# Antibody Fv design against a YbaB/EbfC family protein

The target is a YbaB/EbfC family DNA-binding protein from Microbacteriaceae.

Target sequence: MFTDADEAIARVEDDVRRAQGRAQRMSRLQEAAAAARGVGRGREVVVQVDQTGELVDLRIADAALSRGGAGVARLVLESMRMARTDLRRNLLAAASEILGDDDPVLGGLRAQLEADATAR

Starting Fv, numbered sequentially along each chain: VH: QVQLQQSGPEDVKPGASVKISCKASGYSVSSSYLDWNWVKQSPGKGLEWLAHIGNGDYTQYNPSLKSRATLTVDKSSSTVYLELRSLTSEDSSVYYCARGPPTSSDHAMDYWGQGTTVTVSS VL: DIVMTQTPSSLPVSLGDQASISCRSSQSLLFTAGNNYLEWYLQKPGQSPKLLIYKASNRFSGVPDRFSGSGSGTDFTLKISRVEAEDLGIYYCFQNLLFPSTFGAGTKLELK

Predicted starting complex, target first:
Amino acid sequence: MFTDADEAIARVEDDVRRAQGRAQRMSRLQEAAAAARGVGRGREVVVQVDQTGELVDLRIADAALSRGGAGVARLVLESMRMARTDLRRNLLAAASEILGDDDPVLGGLRAQLEADATAR
Amino acid sequence: QVQLQQSGPEDVKPGASVKISCKASGYSVSSSYLDWNWVKQSPGKGLEWLAHIGNGDYTQYNPSLKSRATLTVDKSSSTVYLELRSLTSEDSSVYYCARGPPTSSDHAMDYWGQGTTVTVSS
Amino acid sequence: DIVMTQTPSSLPVSLGDQASISCRSSQSLLFTAGNNYLEWYLQKPGQSPKLLIYKASNRFSGVPDRFSGSGSGTDFTLKISRVEAEDLGIYYCFQNLLFPSTFGAGTKLELK
């Protein structure tokens, strides 16, 4: 025999279980995000950024040096923008795998990538 | 399963323009996440990378085509276009589109279209 | 531009032979610890190219384990341990580190 009190208890227990599962998935996403990197490949320059978008590796081909200091700086800055966009793409992929394609968090990440494409 | 379908063959005169399409299907992620590449193969020659459009719509062109080519993307139909202008007989080739994986920029071309033959004849 | 030099241009084999194809780049393809931005493609007669190997040594999904890639920096090798009829075609190495991305000239794997 199922009562209104028994139904309420079961509903609360289901709600707790769902909250715990989501907290575990969010913790996994935070760990994946901390490990995330982005790579920006440009003409004669390639960069890597860490999870915060900070530069952690840079390669400038000798051919780029003929462009002068201002030219090289422009190539690096363009590659940095590409690397940060790649980082966001990698974060979206991690979020999709961990949370599922229909999670509301993915909507915000997709919107950021769409905005990056338009701003270019 | 991702599939890339390209537009059909083109016969054109020197000086003309062509616009080749490549439509992705079977893909669960929006077209804004795709890296797209175009690759040329001339008769009796190897492959030449032509152009790339990546996440954030950053475009790169092979210097051999920088003045004559334009990439565009129709995100609603998951279709990329390569426009080639001022064609000469040296542009007679097969043109392939190719896609990289959405999760990494270190794979350029894991899926390829069937190719589009462009013939430029006087 | 990074020049990719493939040798040999033609490689005649018998089925079951081991085959080895060399690719040399004019600049190092090593970037970020351990990663070489070198790919191998196969184009079978009448078909589009297909990805075989990425990051110098990783087999793409569905590629048989008789294919192996090795090398680092500027010198790379693709090996086929036992050539099968479906392996015949033209092999291209490709650098994907710096734009413009560039292919090698190709190596035609063909029957003797």

All structures and binding outcomes here come from computation, not from experiment.

## CDR-H1 and the target helix around R89

Step 1, heavy-chain L34->M, is predicted to leave binding essentially unchanged. The leucine has no consistent contact with the target, and the methionine only grazes target R89. Exchanging hydrophobic side chains so far to the edge of the interface seems to matter little, and the starting Fv remains the working design.

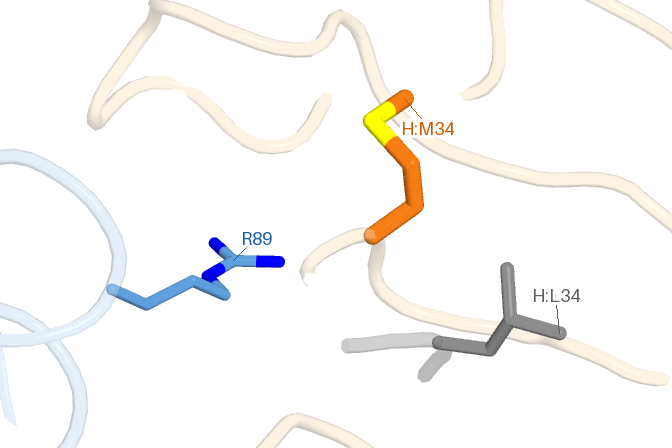
Heavy-chain L34->M beside target R89, with the old side chain in gray, the new one in orange and target residues in blue. Throughout, dashed lines are the polar contacts of just the one model drawn; the text goes by what most predictions agree on, which may be fewer bonds.

In step 2, heavy-chain D35->Y is predicted to weaken binding. The aspartate forms a salt bridge with target R89, whereas tyrosine lies against the arginine without offering it a countercharge. Heavy-chain N55 also loses its packing on R89. New contacts appear elsewhere, including a hydrogen bond from heavy-chain Q60 to the backbone of target R41, but they apparently cannot make up for the lost charge pair. D35 stays.

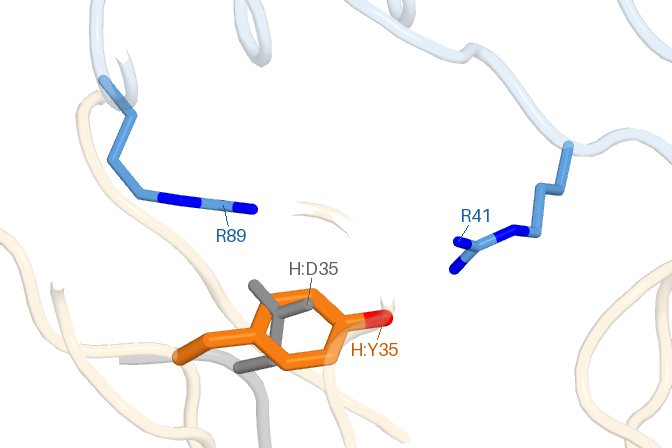
Heavy-chain D35->Y, shown with target R41 and R89.

## CDR-L3, CDR-H3 and CDR-L1

Step 3 makes the replacement light-chain L98->I, with no appreciable change in predicted binding. In CDR-L3, the leucine rests on target E44, V45 and V46, where a loop runs into a strand. Isoleucine keeps only V46, while light-chain L30 gains a backbone hydrogen bond to target R59. The loss and gain may offset each other, and the working design keeps L98.

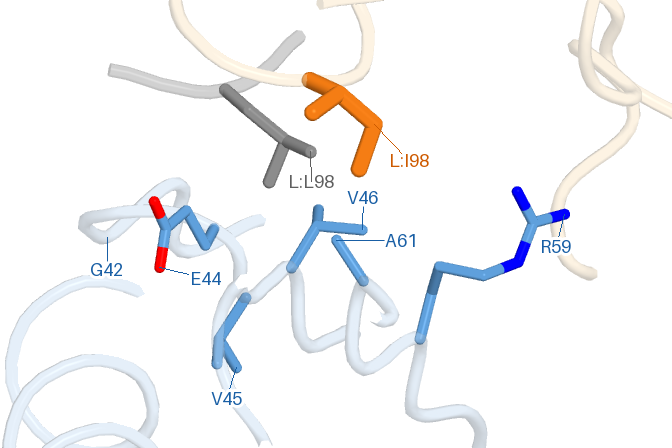
Light-chain L98->I, shown with target G42, E44, V45, V46, R59 and A61.

Light-chain N96->W, in step 4, is predicted to stabilize the complex. The asparagine hydrogen-bonds to target R41 through both its backbone and its side chain. Tryptophan preserves the backbone bond and trades the other for packing against the arginine. A broad indole ring suits arginine's flat, charged head and aliphatic stem, so this packing is plausibly worth more than the polar contact it displaces. W96 enters the working design.

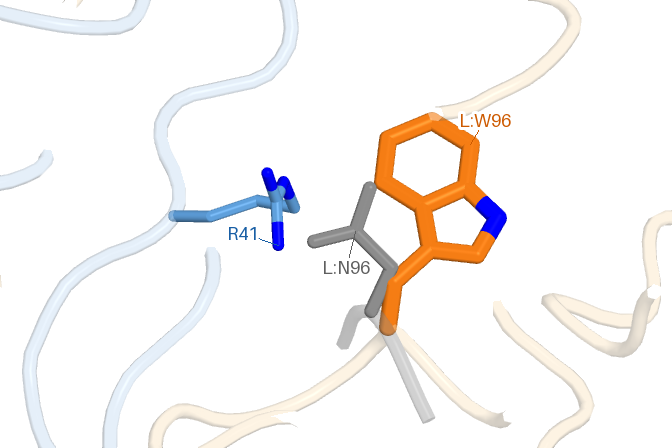
Light-chain N96->W beside target R41.

Step 5 is heavy-chain T103->I, and predicted binding stays about level. This CDR-H3 threonine sits against A93 on the target helix, and isoleucine extends the contact to target E97. Light-chain F99 gains contacts with target G42 and R43, but heavy-chain Y33 loses target L113. Extra hydrophobic surface beside a glutamate probably offers little, and T103 is retained.

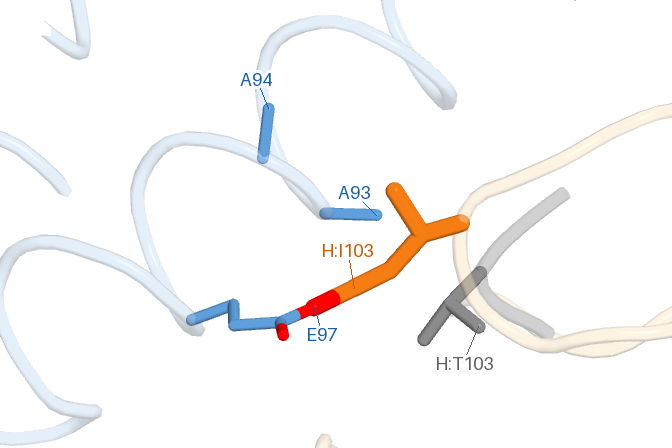
Heavy-chain T103->I, shown with target A93, A94 and E97.

In step 6, light-chain Y37->M is predicted to destabilize the complex. The CDR-L1 tyrosine only brushes target V39 and R41, and methionine makes no lasting contact. Farther away, heavy-chain Y33 loses target L113 and heavy-chain Y58 loses target R120, though light-chain T32 picks up target D57. The faint direct contacts hardly explain the result, so the ring may help support the surrounding loops. The working design keeps Y37.

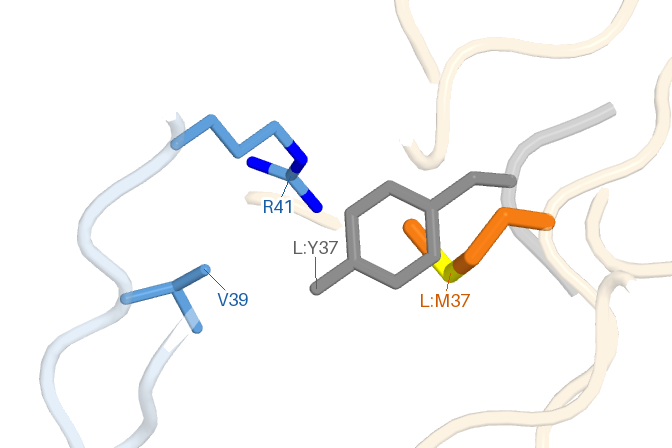
Light-chain Y37->M, shown with target V39 and R41.

Step 7, light-chain L97->I, is predicted to be roughly neutral for binding. Both side chains pack against V46 on the target strand, as suits their similar size and hydrophobicity. Light-chain F99 gains a backbone hydrogen bond with target G42, while heavy-chain G56 and Y58 let go of target R120. With no net benefit, the replacement is not carried forward.

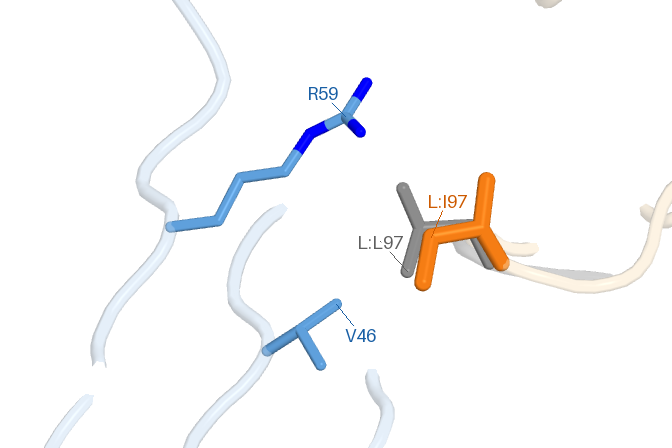
Light-chain L97->I, shown with target V46 and R59.

At the same position, step 8 tries light-chain L97->S, which is predicted to weaken binding sharply. The small, polar serine scarcely reaches target V46, and light-chain F31 loses its packing on the adjacent target V47 and Q48. Among other shifts, heavy-chain D35 comes close to the like-charged target D86. Since isoleucine is tolerated, the likely requirement is enough hydrophobic bulk to cover V46 and keep the light chain seated on the strand. L97 remains.

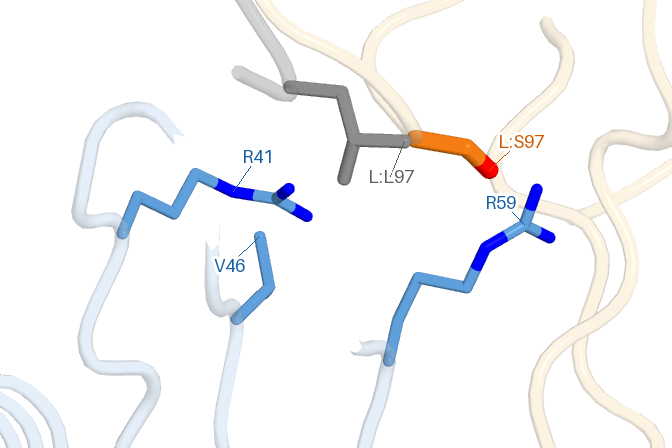
Light-chain L97->S, shown with target R41, V46 and R59.

## CDR-H2 and CDR-H1

For step 9, heavy-chain G56->E, the prediction is little change in binding. The CDR-H2 glycine makes a backbone hydrogen bond to target R120. Glutamate instead packs on target T85 and forms a salt bridge with target R88, while heavy-chain Y58 loses R120 and heavy-chain Y33 loses target L113. The new charge pair seems only to pay for the contacts given up, and G56 stays.

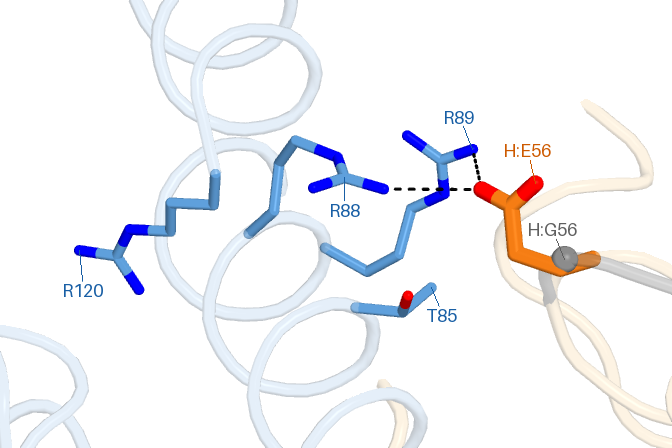
Heavy-chain G56->E, shown with target T85, R88, R89 and R120.

Step 10, heavy-chain S30->T, is predicted to strengthen binding. The CDR-H1 serine has no steady partner on the target, but threonine packs against target L92 and A93. Its neighbor, heavy-chain V29, also gains packing on target D101, L106 and R110. The added methyl group suits the nonpolar helix surface and may help settle this stretch of the loop against the target. T30 joins W96 in the working design.

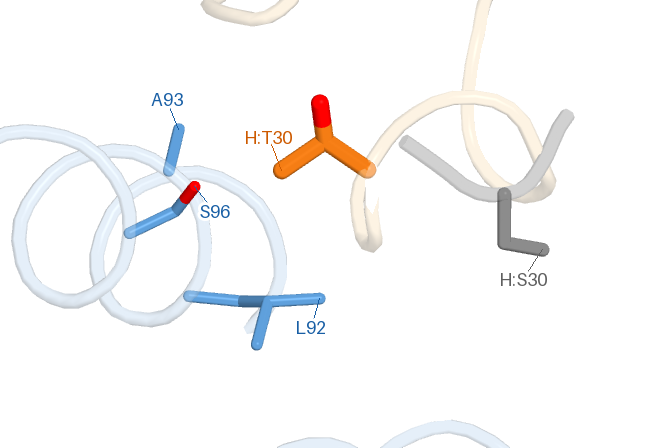
Heavy-chain S30->T with the old binder laid onto the new pose, shown with target L92, A93 and S96.

In step 11, the replacement heavy-chain N55->P is predicted to stabilize the complex. Asparagine and proline both pack on target R89, so the direct partner is unchanged. Elsewhere, heavy-chain Y58 gains packing on target T85, and light-chain F99 on target R43. Proline restricts the backbone and may hold CDR-H2 in a shape that fits the helix, though the contacts alone cannot establish that. P55 is carried forward.

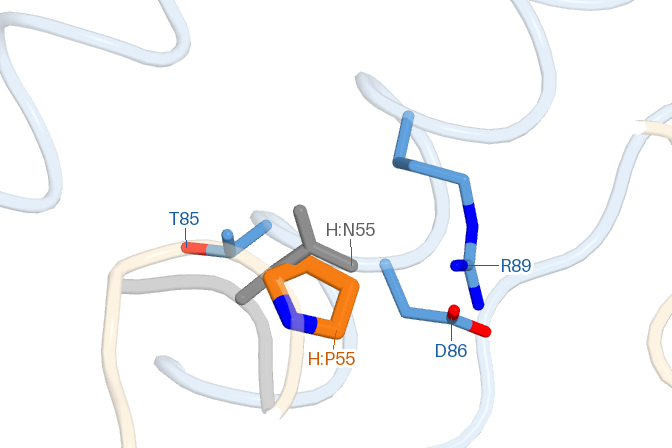
Heavy-chain N55->P, shown with target T85, D86 and R89.

Heavy-chain Y61->K, step 12, is predicted neither to strengthen nor to weaken binding noticeably. The tyrosine engages target R43 through a backbone hydrogen bond, and the lysine has no regular target contact. That bond appears to be dispensable, but lysine adds nothing in its place, so the working design keeps Y61.

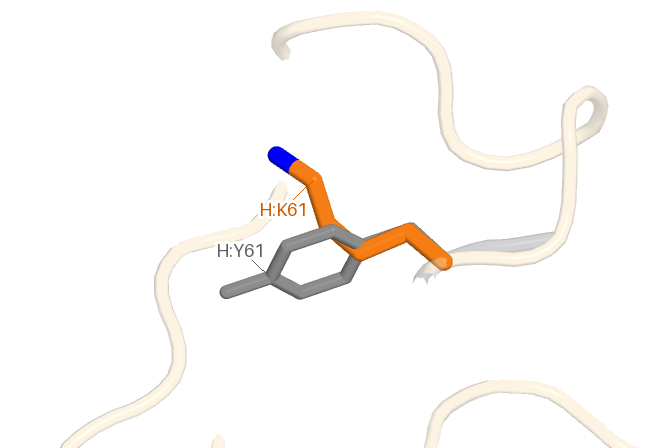
Heavy-chain Y61->K, with no target residue near enough to be drawn.

## CDR-L1 on the strands and CDR-H2 on the helix

Step 13 introduces light-chain F31->Y and is predicted to weaken binding. The phenylalanine spans neighboring target strands, packing on V46, V47, Q48, D57, L58 and R59. Tyrosine adds target V39 and hydrogen-bonds to the backbone of V46, Q48 and D57, but gives up L58 and R59. Heavy-chain V29 also loses target D101 and R110, heavy-chain T30 loses target A93, and light-chain D1 approaches the like-charged target E44. Accommodating the hydroxyl may shift both the ring and the wider pose, at a cost the new bonds do not repay. F31 is kept.

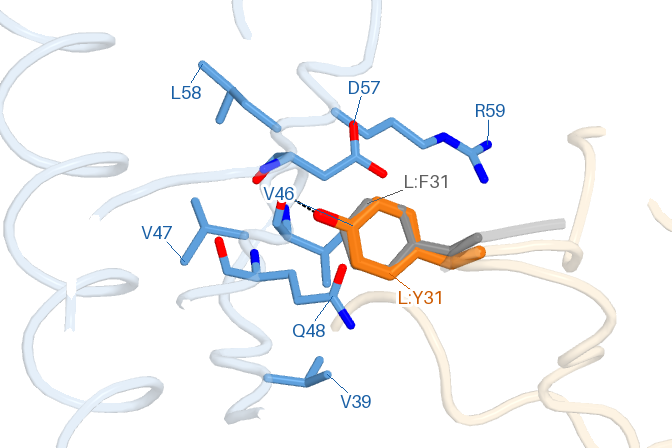
Light-chain F31->Y, shown with target V39, V46, V47, Q48, D57, L58 and R59.

With heavy-chain G56->D in step 14, the complex is predicted to be destabilized. Aspartate packs on and hydrogen-bonds to target T85 and forms a salt bridge with target R88, but the glycine's backbone bond to target R120 disappears. Heavy-chain V29 and T30 lose the same contacts as in step 13. Glutamate reaches R88 with no net penalty in step 9, so the charge itself is unlikely to be the problem. The shorter side chain may pull the heavy chain out of position, although the comparison is uncertain because T30 and P55 are now present. G56 remains.

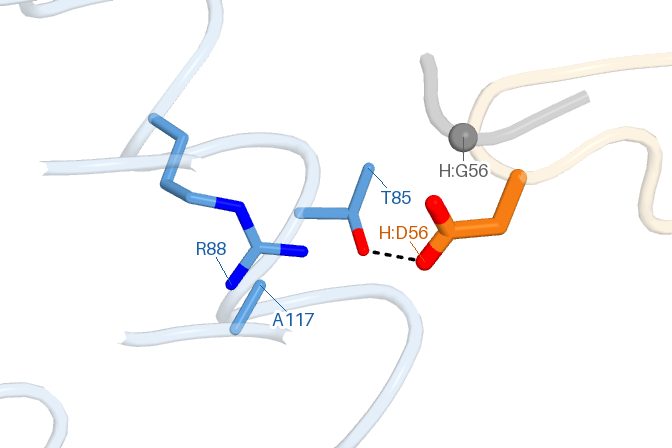
Heavy-chain G56->D, shown with target T85, R88 and A117.

## The complex as a whole

The best design overall is the one from step 11, carrying light-chain N96->W + heavy-chain S30->T + heavy-chain N55->P. It is predicted to bind much more strongly than the starting Fv, and its interface is modelled with confidence.

Final sequence: VH: QVQLQQSGPEDVKPGASVKISCKASGYSVTSSYLDWNWVKQSPGKGLEWLAHIGPGDYTQYNPSLKSRATLTVDKSSSTVYLELRSLTSEDSSVYYCARGPPTSSDHAMDYWGQGTTVTVSS VL: DIVMTQTPSSLPVSLGDQASISCRSSQSLLFTAGNNYLEWYLQKPGQSPKLLIYKASNRFSGVPDRFSGSGSGTDFTLKISRVEAEDLGIYYCFQWLLFPSTFGAGTKLELK

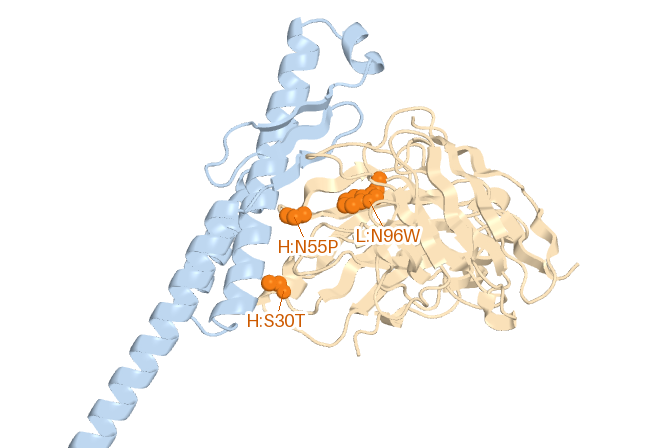
The whole final complex, with the target in pale blue, the binder in pale orange and the side chains that differ from the start as orange spheres.

On the target's strands and adjoining loop, the predictions favor aromatic and aliphatic packing from the light chain. They prefer tryptophan at light-chain 96 against target R41, leucine or isoleucine at light-chain 97 over target V46, and phenylalanine at light-chain 31 across the strands. Tyrosine is worth keeping at light-chain 37 despite its faint contact. Light-chain F99 also holds target R41 through R43, though no replacement tests it.

On the helices, the predictions favor an aspartate at heavy-chain 35 paired with target R89, threonine at heavy-chain 30 against target L92 and A93, and proline at heavy-chain 55 beside R89. Heavy-chain Y33 and Y58, also untested, supply aromatic packing around target L92 and L113 and around target M82 and T85, respectively. Glycine is sufficient at heavy-chain 56, and the replacements tried at heavy-chain 34, 61 and 103 and light-chain 98 make little predicted difference.

The predictions argue against giving up the R89 salt bridge, putting a small polar residue over target V46, adding a hydroxyl to light-chain F31, or placing aspartate at heavy-chain 56. They favor a new hydrogen bond or salt bridge in none of these last two cases, where each arrives with lost packing elsewhere, so any added contact should be judged across the whole interface.